Designing an antibody Fv against a Shewanellaceae orphan protein

An arginine on one of the target's helices sits where the antibody's two chains meet, touching both VH and VL. The target is an orphan protein from Shewanellaceae, possibly a single domain of it. All structures and outcomes here are computed, and none has been confirmed by experiment.

Target sequence: MRLPFYAALITIAISLLAGNATAHQQKEAYTSIVFNQRSGMLEIQHRFYLHDAEHAAQRVIDKNADLIGDPVSREAFAYYAISTFSMQNKQQQPLTLSYVGTELQGKYLWVYQETPISVDMEGFYLKMTALQELWSEQTNHINVERNKRVTSVRLHITDAWQYIGVPKTSE

Starting Fv: VH: EVQLLESGGGLVQPGGSLRLSCAASGFIFRYYRMSWVRQAPGKGLEWVSAISLSRGKTYYADSVKGRFTISRDNSKNTLYLQMNSLRDEDTAVYYCAKPAVGKPNPDDPDWGQGTLVTVSS VL: DIQMTQSPSSLSASVGDRVTITCQASQDIDDNLNWYQQRPGKAPKLLIFEASNLQTGVPSRFSGSGSGTDFTFTISSLQPEDIATYYCQQDYSDPDTFGQGTKLEIK

Folding the sequences together gives this model.
Amino acid sequence: MRLPFYAALITIAISLLAGNATAHQQKEAYTSIVFNQRSGMLEIQHRFYLHDAEHAAQRVIDKNADLIGDPVSREAFAYYAISTFSMQNKQQQPLTLSYVGTELQGKYLWVYQETPISVDMEGFYLKMTALQELWSEQTNHINVERNKRVTSVRLHITDAWQYIGVPKTSE
Amino acid sequence: EVQLLESGGGLVQPGGSLRLSCAASGFIFRYYRMSWVRQAPGKGLEWVSAISLSRGKTYYADSVKGRFTISRDNSKNTLYLQMNSLRDEDTAVYYCAKPAVGKPNPDDPDWGQGTLVTVSS
Amino acid sequence: DIQMTQSPSSLSASVGDRVTITCQASQDIDDNLNWYQQRPGKAPKLLIFEASNLQTGVPSRFSGSGSGTDFTFTISSLQPEDIATYYCQQDYSDPDTFGQGTKLEIK
């Protein structure tokens, strides 16, 4: 599985939208949803601040979680994280998302998913609640990118499913 | 909506056995550390046992170690507590508990309603 | 095991009073301290987690503070529905020990 190469290209774009890290909690996470026409896959990339992710893992999953030193802990967090993310098509039918893997990169933990691109993806209903059970200020940013254009939504603890449109290919 | 429903309590003689169940719904059960907490009549709360996702690690209070076994069946979203060699001091209401974290819906329970275990001759 | 010493064991106060309950851990637990409310005949309800985080739907008159070994739980203006027993709990290290509880009554 060759996940790192996808992540590296998309990570740079997401990083430009993130605020600066502090010594404490950032209370933000970023999910990028990108159309990859070459592979035919819709690529889904969740970026968490590593300190926030490890704190969550220790509180929710296992007090001894060690996301830096233990691959088992990283996989446990990854499964937790993808369980908090759901996508539906415009007809409110669930999309089946495949887990691809994780990557540590500096102060970030990346979690990757994908699903095949279908012929008529105009928008999605999204739910993303990761880390919101640790602090109510957690904002989960969702970006949908197609052809270098981005549509965005922000999800807070009180939000339900939110609709986001896919950027048009041209006017 | 989250639900936690304990069952399997009852009256048992000292030295006997019971198996408690906690049926969970409304969240992705298999990724959560789950706990049992008990309360003897008129007494305070006592943590009993927990089970985590990571390698299925289990943890026990000294008072129950060697006699109680916590387990989970993720395909059935069910937490279990097998209680063997029961003693009078095990008499309590037993609660199934999620970790102490925030919740998006204020109506979701933190713990189940509990199931009563009475150990008496 | 980490011992949790809760004070006072019981307390009577009038509606509108400020109520303070303390909890002391036998070792440094950072902010891994939770406060539960148990009304008579009911399951416990989480009010505050990680020392100071107010749970969703819990009234703002409830608050918590502290870190390390000394923690404080406060009801800024006591209401009749606040009659309950209150417990602190550490979840820093197994076993997740509880304080002995504080029974709160209205005068």
């Amino acid at each position: 599985m060759r996940l790192p190469f996808y992540a590296a290209l998309i990570t740079i774009a997401i990083s430009l939208l993130a605020g600066n890290a502090t010594a404490h909690q950032q209370k933000e996470a970023y999910t990028s949803i990108v159309f990859n026409q070459r592979s035919g896959m819709l690529e889904i990339q969740h970026r968490f601040y590593l300190h926030d992710a490890e704190h969550a893992a220790q509180r929710v999953i296992d007090k001894n979680a060690d996301l830096i030193g233990d691959p088992v802990s990283r996989e446990a967090f990854a499964y937790y994280a993808i369980s908090t993310f759901s996508m539906q098509n415009k007809q409110q039918q669930p999309l089946t998302l495949s887990y691809v893997g994780t990557e540590l990169q500096g102060k970030y933990l990346w979690v990757y998913q994908e699903t095949p691109i279908s012929v008529d993806m105009e928008g999605f209903y999204l739910k993303m609640t990761a880390l919101q059970e640790l602090w109510s200020e957690q904002t989960n940013h969702i970006n949908v990118e197609r052809n270098k254009r981005v549509t965005s939504v922000r999800l807070h603890i009180t939000d339900a499913w939110q609709y986001i449109g896919v950027p048009k290919t041209s006017e | 909506e989250v639900q936690l429903l304990e069952s399997g309590g009852g009256l048992v003689q000292p030295g006997g056995s019971l198996r408690l169940s906690c049926a969970a719904s409304g969240f992705i059960f298999r990724y959560y550390r789950m706990s049992w907490v008990r309360q003897a009549p008129g007494k305070g709360l006592e943590w009993v046992s927990a089970i985590s996702l990571s390698r299925g690690k289990t943890y026990y209070a000294d008072s129950v170690k060697g006699r109680f076994t916590i387990s989970r069946d993720n395909s059935k979203n069910t937490l279990y507590l097998q209680m063997n060699s029961l003693r009078d001091e095990d008499t309590a209401v037993y609660y199934c508990a999620k970790p102490a974290v925030g919740k998006p819906n204020p109506d979701d329970p933190d713990w189940g309603q509990g199931t009563l275990v009475t150990v008496s001759s | 095991d980490i011992q949790m010493t809760q004070s006072p064991s019981s307390l009577s106060a009038s509606v509108g009073d400020r109520v303070t309950i303390t909890c002391q851990a036998s070792q440094d637990i950072d902010d891994n301290l939770n406060w539960y409310q148990q009304r008579p005949g009911k399951a416990p309800k989480l009010l505050i987690f990680e020392a100071s985080n107010l749970q969703t739907g819990v009234p703002s008159r409830f608050s918590g503070s502290g870190s390390g070994t000394d923690f404080t739980f406060t009801i800024s203006s006591l209401q009749p529905e606040d009659i309950a027993t209150y417990y602190c709990q550490q979840d820093y290290s197994d076993p997740d020990t509880f304080g002995q509880g504080t029974k709160l009554e209205i005068k």

Numbering runs sequentially along each chain, and antibody residues are marked VH or VL. The arginine is target Arg59, which forms salt bridges with VL Glu50 and Asp91. Nearby, target Lys63 pairs with VL Asp94 and Asp96, while the VH loops cover target Val60, Ile61, Tyr79, Tyr80 and Glu133. Each round mutates the reference, meaning the best design so far, and is compared with it.

Round 1. With arginine in place of VH Ser52, predicted affinity falls sharply. The serine, in CDR-H2, packs against target Asp62, but the variant cannot be placed reliably on the target. Although arginine could pair with aspartate, it may be too bulky here. The reference stands.

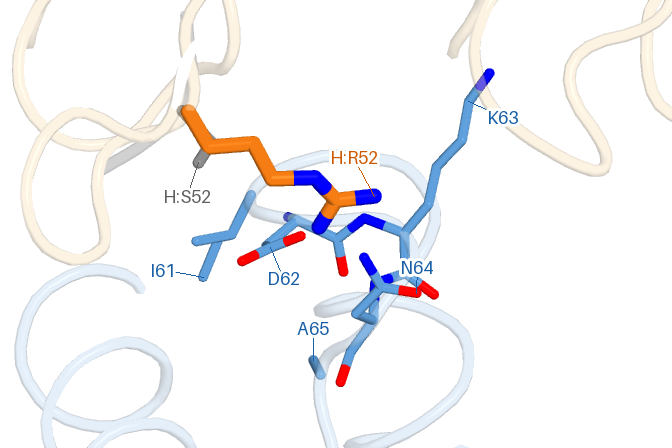
Arginine in place of VH Ser52, overlaid on the reference pose near target Asp62 and Lys63, with the old side chain gray, the new one orange and target residues blue. Here and below, any dashes link polar atoms that lie close in one sampled model; only those that persist from model to model count as bonds in the text.

Round 2. Threonine in place of VH Lys57, together with proline in place of VH Gly102, makes predicted binding weaker. Lys57 only grazes target Asp62, whereas Gly102, in CDR-H3, makes a backbone-to-backbone hydrogen bond with target Glu133. No dependable pose emerges, and this round alone cannot separate the mutations. Neither is kept.

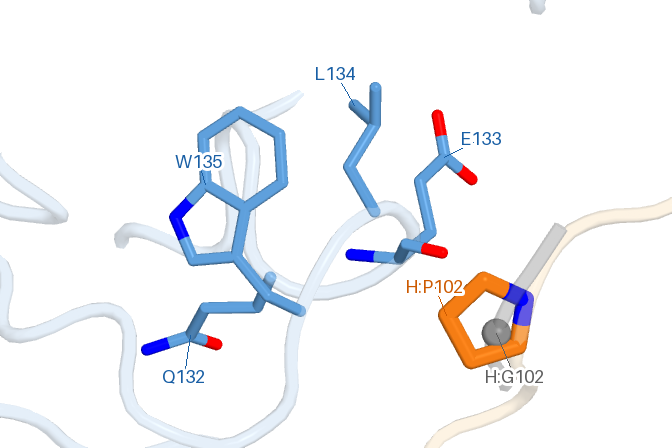
Proline in place of VH Gly102, overlaid on the reference pose beside target Gln132 to Trp135.

Round 3. Proline in place of VH Gly102, now alone, sends computed binding far down. Again the pose is uncertain. Proline has no amide hydrogen and restricts the backbone, either of which could disrupt the bond to target Glu133. Why the double mutant suffers less is unclear. Glycine stays.

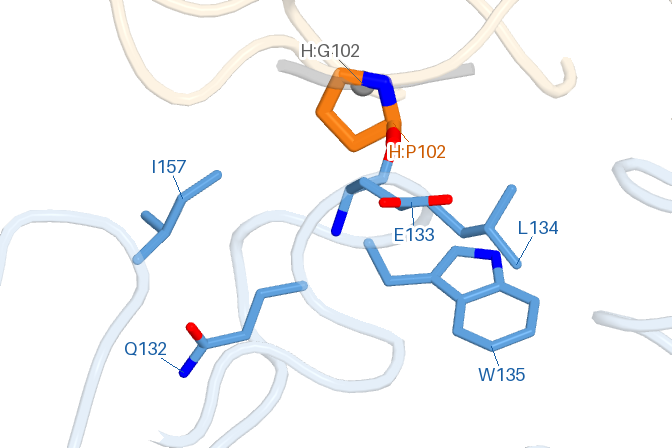
Proline in place of VH Gly102, with target Gln132 to Trp135 and Ile157.

Round 4. Threonine in place of VH Leu53 and tryptophan in place of VH Arg55 leave predicted affinity about level. Threonine still packs on target Ile61, and tryptophan extends the contact with target Val72 to Ala76. VL Asn53 also gains a hydrogen bond to the backbone of target Leu134. Added contacts need not add up to a benefit, and the reference is unchanged.

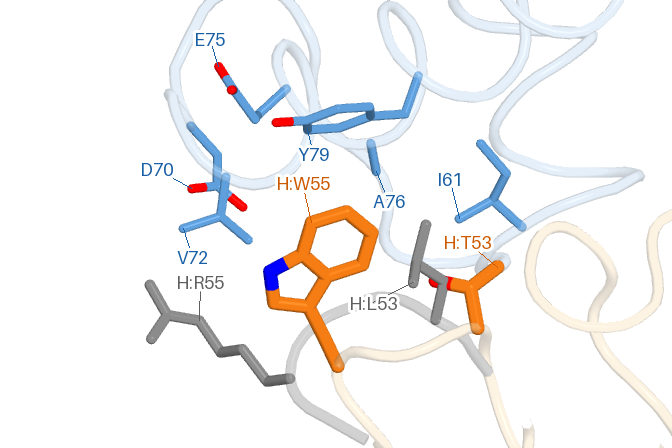
Threonine in place of VH Leu53 and tryptophan in place of VH Arg55, near target Ile61, Val72 and Ala76.

Round 5. With leucine in place of VH Gly102, the modelled interface improves greatly. The backbone bond to target Glu133 survives, and the new side chain packs against target Glu133, Trp135 and Ser136, probably filling space that glycine leaves empty. VH Lys57 settles against target Asp62. The gain comes despite lost contacts from VH Ile28, VL Asn32 and VL Phe49 to target Ser83, Arg59 and Leu134, respectively. This becomes the reference.

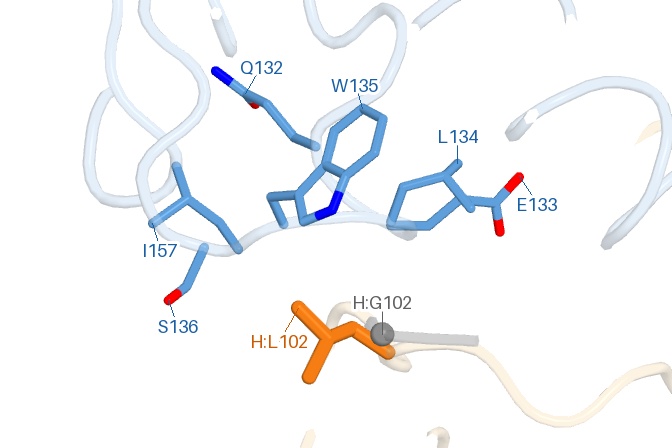
Leucine in place of VH Gly102, with target Glu133, Trp135 and Ser136.

Round 6. Arginine in place of VL Asp96 makes predicted binding much weaker. The aspartate, in CDR-L3, forms a salt bridge with target Lys63, and the variant has no reliable pose. The reversal presumably turns attraction into repulsion while adding bulk. Aspartate is retained.

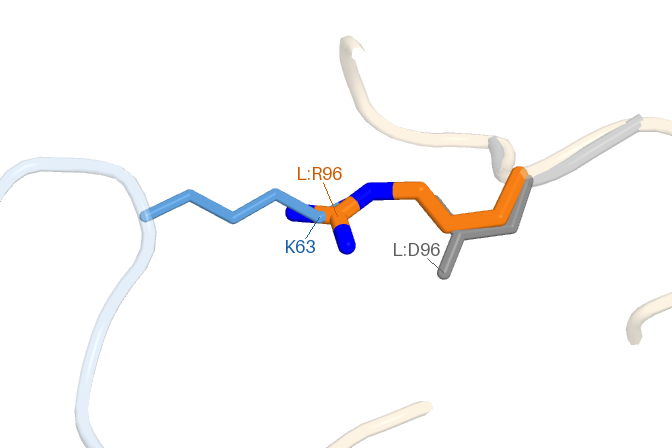
Arginine in place of VL Asp96, overlaid on the reference pose beside target Lys63.

Round 7. With aspartate in place of VH Arg33, computed binding goes down steeply. This CDR-H1 arginine bonds backbone to backbone with target Val60 and packs on target Lys63 despite their like charges. The variant's placement is uncertain. Perhaps the long side chain's packing outweighs the repulsion, or another acid is unwelcome near target Asp62 and the VL aspartates. Arginine stays.

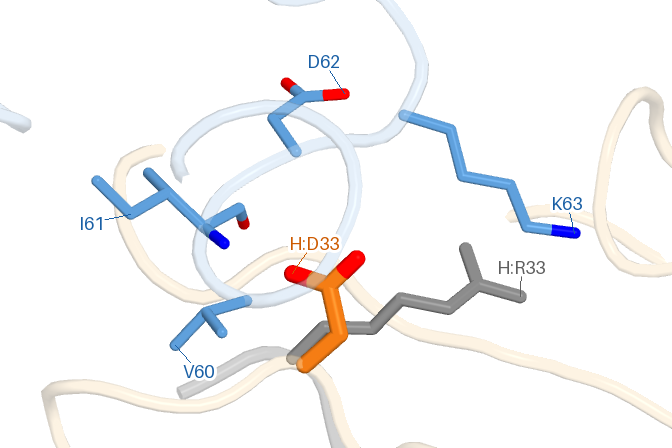
Aspartate in place of VH Arg33, with target Val60 to Lys63.

Round 8. Valine in place of VH Leu53 and threonine in place of VL Asn53 make predicted affinity rise. Valine gives up leucine's contact with target Ala76 but keeps Ile61 and adds a backbone-to-backbone hydrogen bond to it. VL Asn53 only brushes target Leu134, and threonine makes no lasting contact. VH Arg33 now packs on target Ile61, and VH Arg55 reaches target Asp70 through a salt bridge and packs on Val72, while VH Lys57 leaves target Asp62. CDR-H2 may be seated better, though neither mutation is tested alone. Both enter the reference.

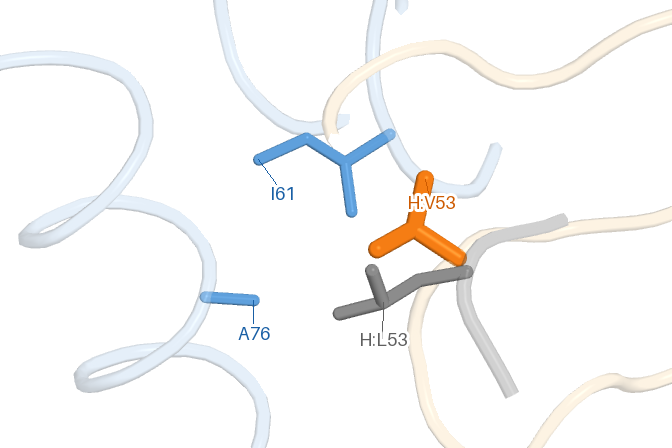
Valine in place of VH Leu53, with target Ile61 and Ala76.

Round 9. With valine in place of VH Leu102 and lysine in place of VL Glu50, the modelled interface deteriorates. Valine keeps its bond and packing with target Glu133 but no longer reaches Ser136. Lysine, in CDR-L2, preserves the hydrogen bond to target His55, yet replaces the salt bridge to Arg59 with a meeting of like charges. Either loss could be responsible, and both mutations are dropped.

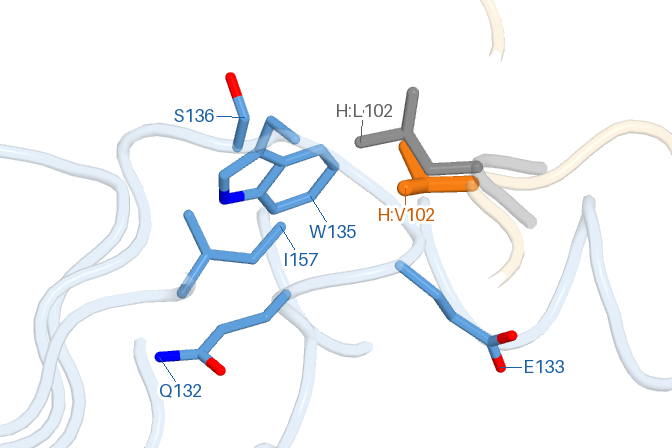
Valine in place of VH Leu102, with target Glu133, Trp135 and Ser136.

Round 10. Glutamate in place of VH Leu102 and isoleucine in place of VH Pro104 bring a large fall in predicted affinity. No trustworthy pose remains. Glutamate could be repelled by target Glu133, against which leucine packs. Pro104 has no persistent target contact but may hold CDR-H3 in shape, so the cause is unresolved. The reference holds.

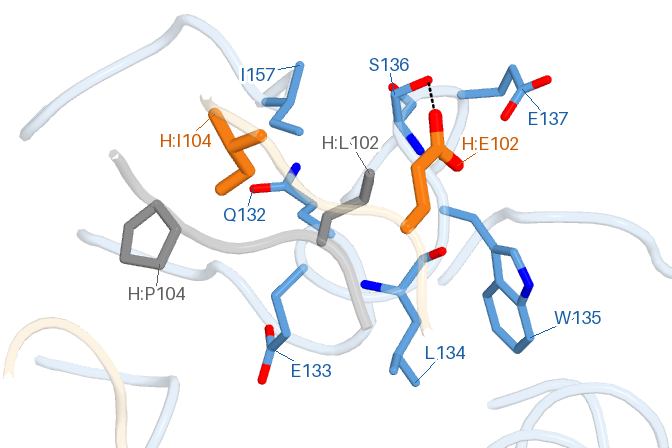
Glutamate in place of VH Leu102 and isoleucine in place of VH Pro104, near target Gln132 to Glu137.

Round 11. Lysine in place of VL Tyr92 leaves computed binding essentially unchanged. Both residues only skim target Lys63, so the added charge is probably too peripheral to matter. Tyrosine remains.

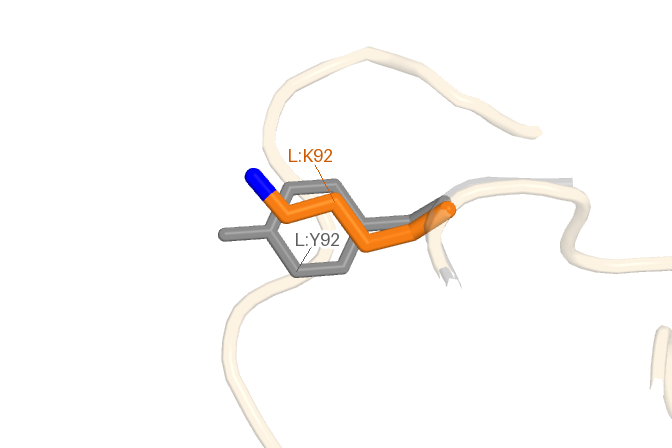
Lysine in place of VL Tyr92, with no target residue close enough to be drawn.

Round 12. With proline in place of VH Ile28, predicted binding is stronger. Isoleucine hardly reaches target Ser83 in the reference, whereas proline packs against it and may also steady CDR-H1. Elsewhere, VH Leu102 regains contact with target Trp135, and a hydrogen bond from VH Tyr59 to target Asn64 is lost. Proline is carried forward.

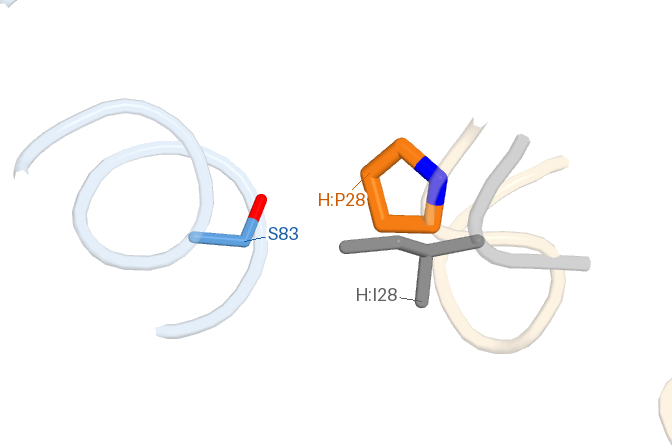
Proline in place of VH Ile28, beside target Ser83.

Round 13. Lysine in place of VH Val101 and tryptophan in place of VL Tyr92 make the modelled interface deteriorate severely. The variant finds no convincing pose. Valine packs against target Arg59 and Glu133, where a long, positive side chain could crowd or repel the arginine. VL Tyr92 is marginal to the interface, but tryptophan's bulk cannot be ruled out as a cause. Neither is adopted.

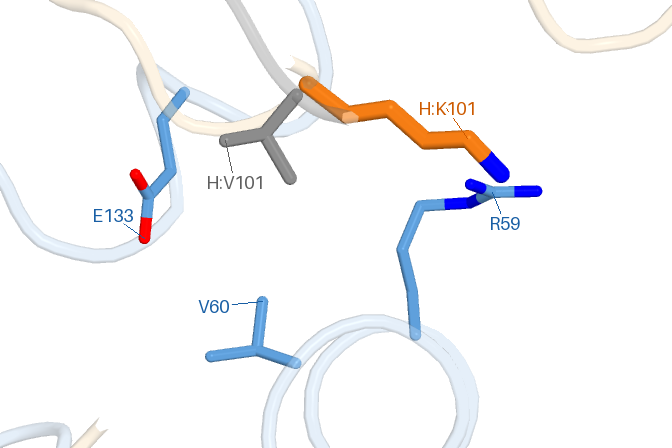
Lysine in place of VH Val101, overlaid on the reference pose with target Arg59, Val60 and Glu133.

Round 14. With glutamate in place of VH Tyr31, computed binding goes down. Tyrosine lies against target Tyr79, Tyr80 and Ser83, while glutamate reaches only the tyrosines. VL Asn32 also loses its hydrogen bond to target Arg59, which the reference had recovered. An aromatic ring likely suits this uncharged helical patch better than a carboxylate does. The mutation is discarded.

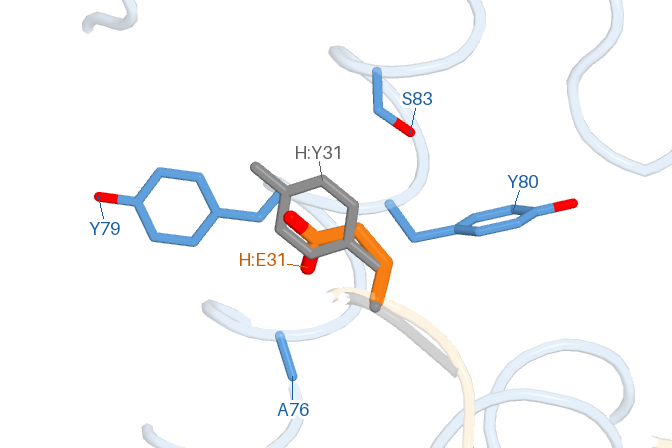
Glutamate in place of VH Tyr31, with target Tyr79, Tyr80 and Ser83.

Round 15. Leucine in place of VH Tyr32 and tryptophan in place of VH Leu102 make predicted affinity fall, and the pose shifts. Tyr32 packs on target Val60, Tyr80 and Glu133 and hydrogen-bonds to Glu133, but leucine touches Ile61 instead. Tryptophan leaves the Glu133 loop region for target Val60 and Tyr80. VH Arg33 moves its backbone bond from target Val60 to Ile61, and VH Tyr31 trades target Tyr80 and Ser83 for Glu75 and Ala76. Either mutation might drive this slippage, and the reference stands.

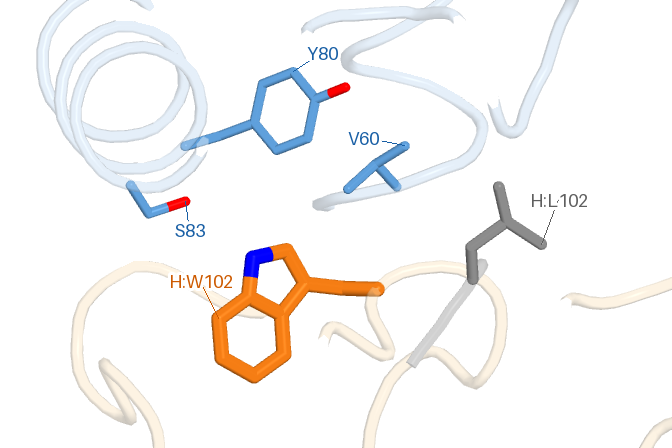
Tryptophan in place of VH Leu102, with the reference overlaid on the variant's pose near target Val60, Tyr80 and Ser83.

Round 16. With lysine in place of VH Leu102 and tyrosine in place of VL Ser93, predicted binding is far weaker. Lysine keeps its contacts with target Glu133 and Ser136 but exchanges Trp135 for Ile157, and VH Val101 loses target Arg59. Tyrosine adds a backbone hydrogen bond to target Lys63, which serine scarcely touches. Burying a charge may be costly, but these contacts do not explain so large a drop. Both mutations are dropped.

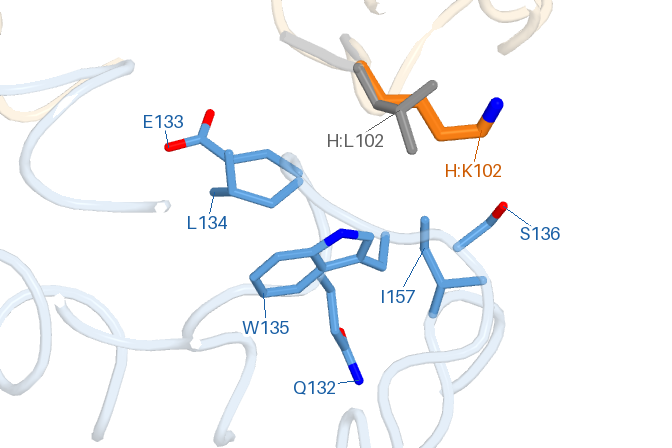
Lysine in place of VH Leu102, with target Glu133, Trp135, Ser136 and Ile157.

The best design is the reference from round 12, carrying VH Pro28, Val53 and Leu102 and VL Thr53. Its predicted binding is far stronger than the starting design's, and its interface is modelled with confidence.

Final Fv: VH: EVQLLESGGGLVQPGGSLRLSCAASGFPFRYYRMSWVRQAPGKGLEWVSAISVSRGKTYYADSVKGRFTISRDNSKNTLYLQMNSLRDEDTAVYYCAKPAVLKPNPDDPDWGQGTLVTVSS VL: DIQMTQSPSSLSASVGDRVTITCQASQDIDDNLNWYQQRPGKAPKLLIFEASTLQTGVPSRFSGSGSGTDFTFTISSLQPEDIATYYCQQDYSDPDTFGQGTKLEIK

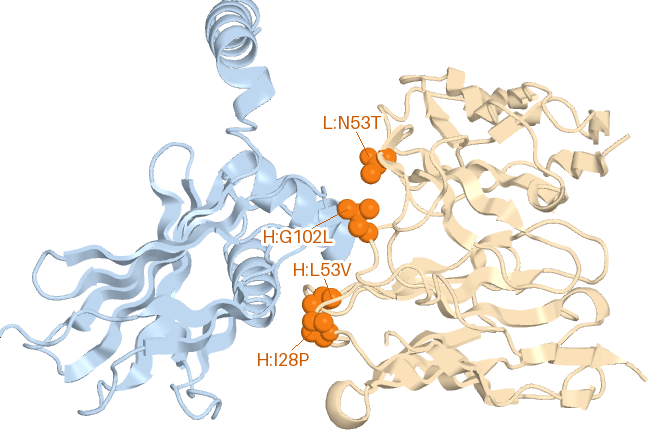
The whole final complex, with the target pale blue, the Fv pale orange and side chains that differ from the start as orange spheres.

The predictions favor acidic partners for target Arg59 and Lys63, supplied by VL Glu50, Asp91, Asp94 and Asp96. They favor backbone hydrogen bonds to target Val60, Ile61 and Glu133, with leucine at VH 102 providing medium-sized hydrophobic packing against Glu133, Trp135 and Ser136. The helical face around target Tyr79, Tyr80 and Ser83 suits tyrosine at VH 31 and proline at VH 28. The preferred design also keeps tyrosine at VH 32, arginine at VH 33, and compact residues at VH 52, 53 and 101.

The clearest things to avoid are arginine at VH 52 or VL 96, acids at VH 31 or 33, and proline at VH 102. Charged, shorter or bulkier replacements for VH Leu102, leucine at VH 32, and lysine at VH 101 or VL 50 also look unfavorable in the predictions, though each is seen only alongside another mutation.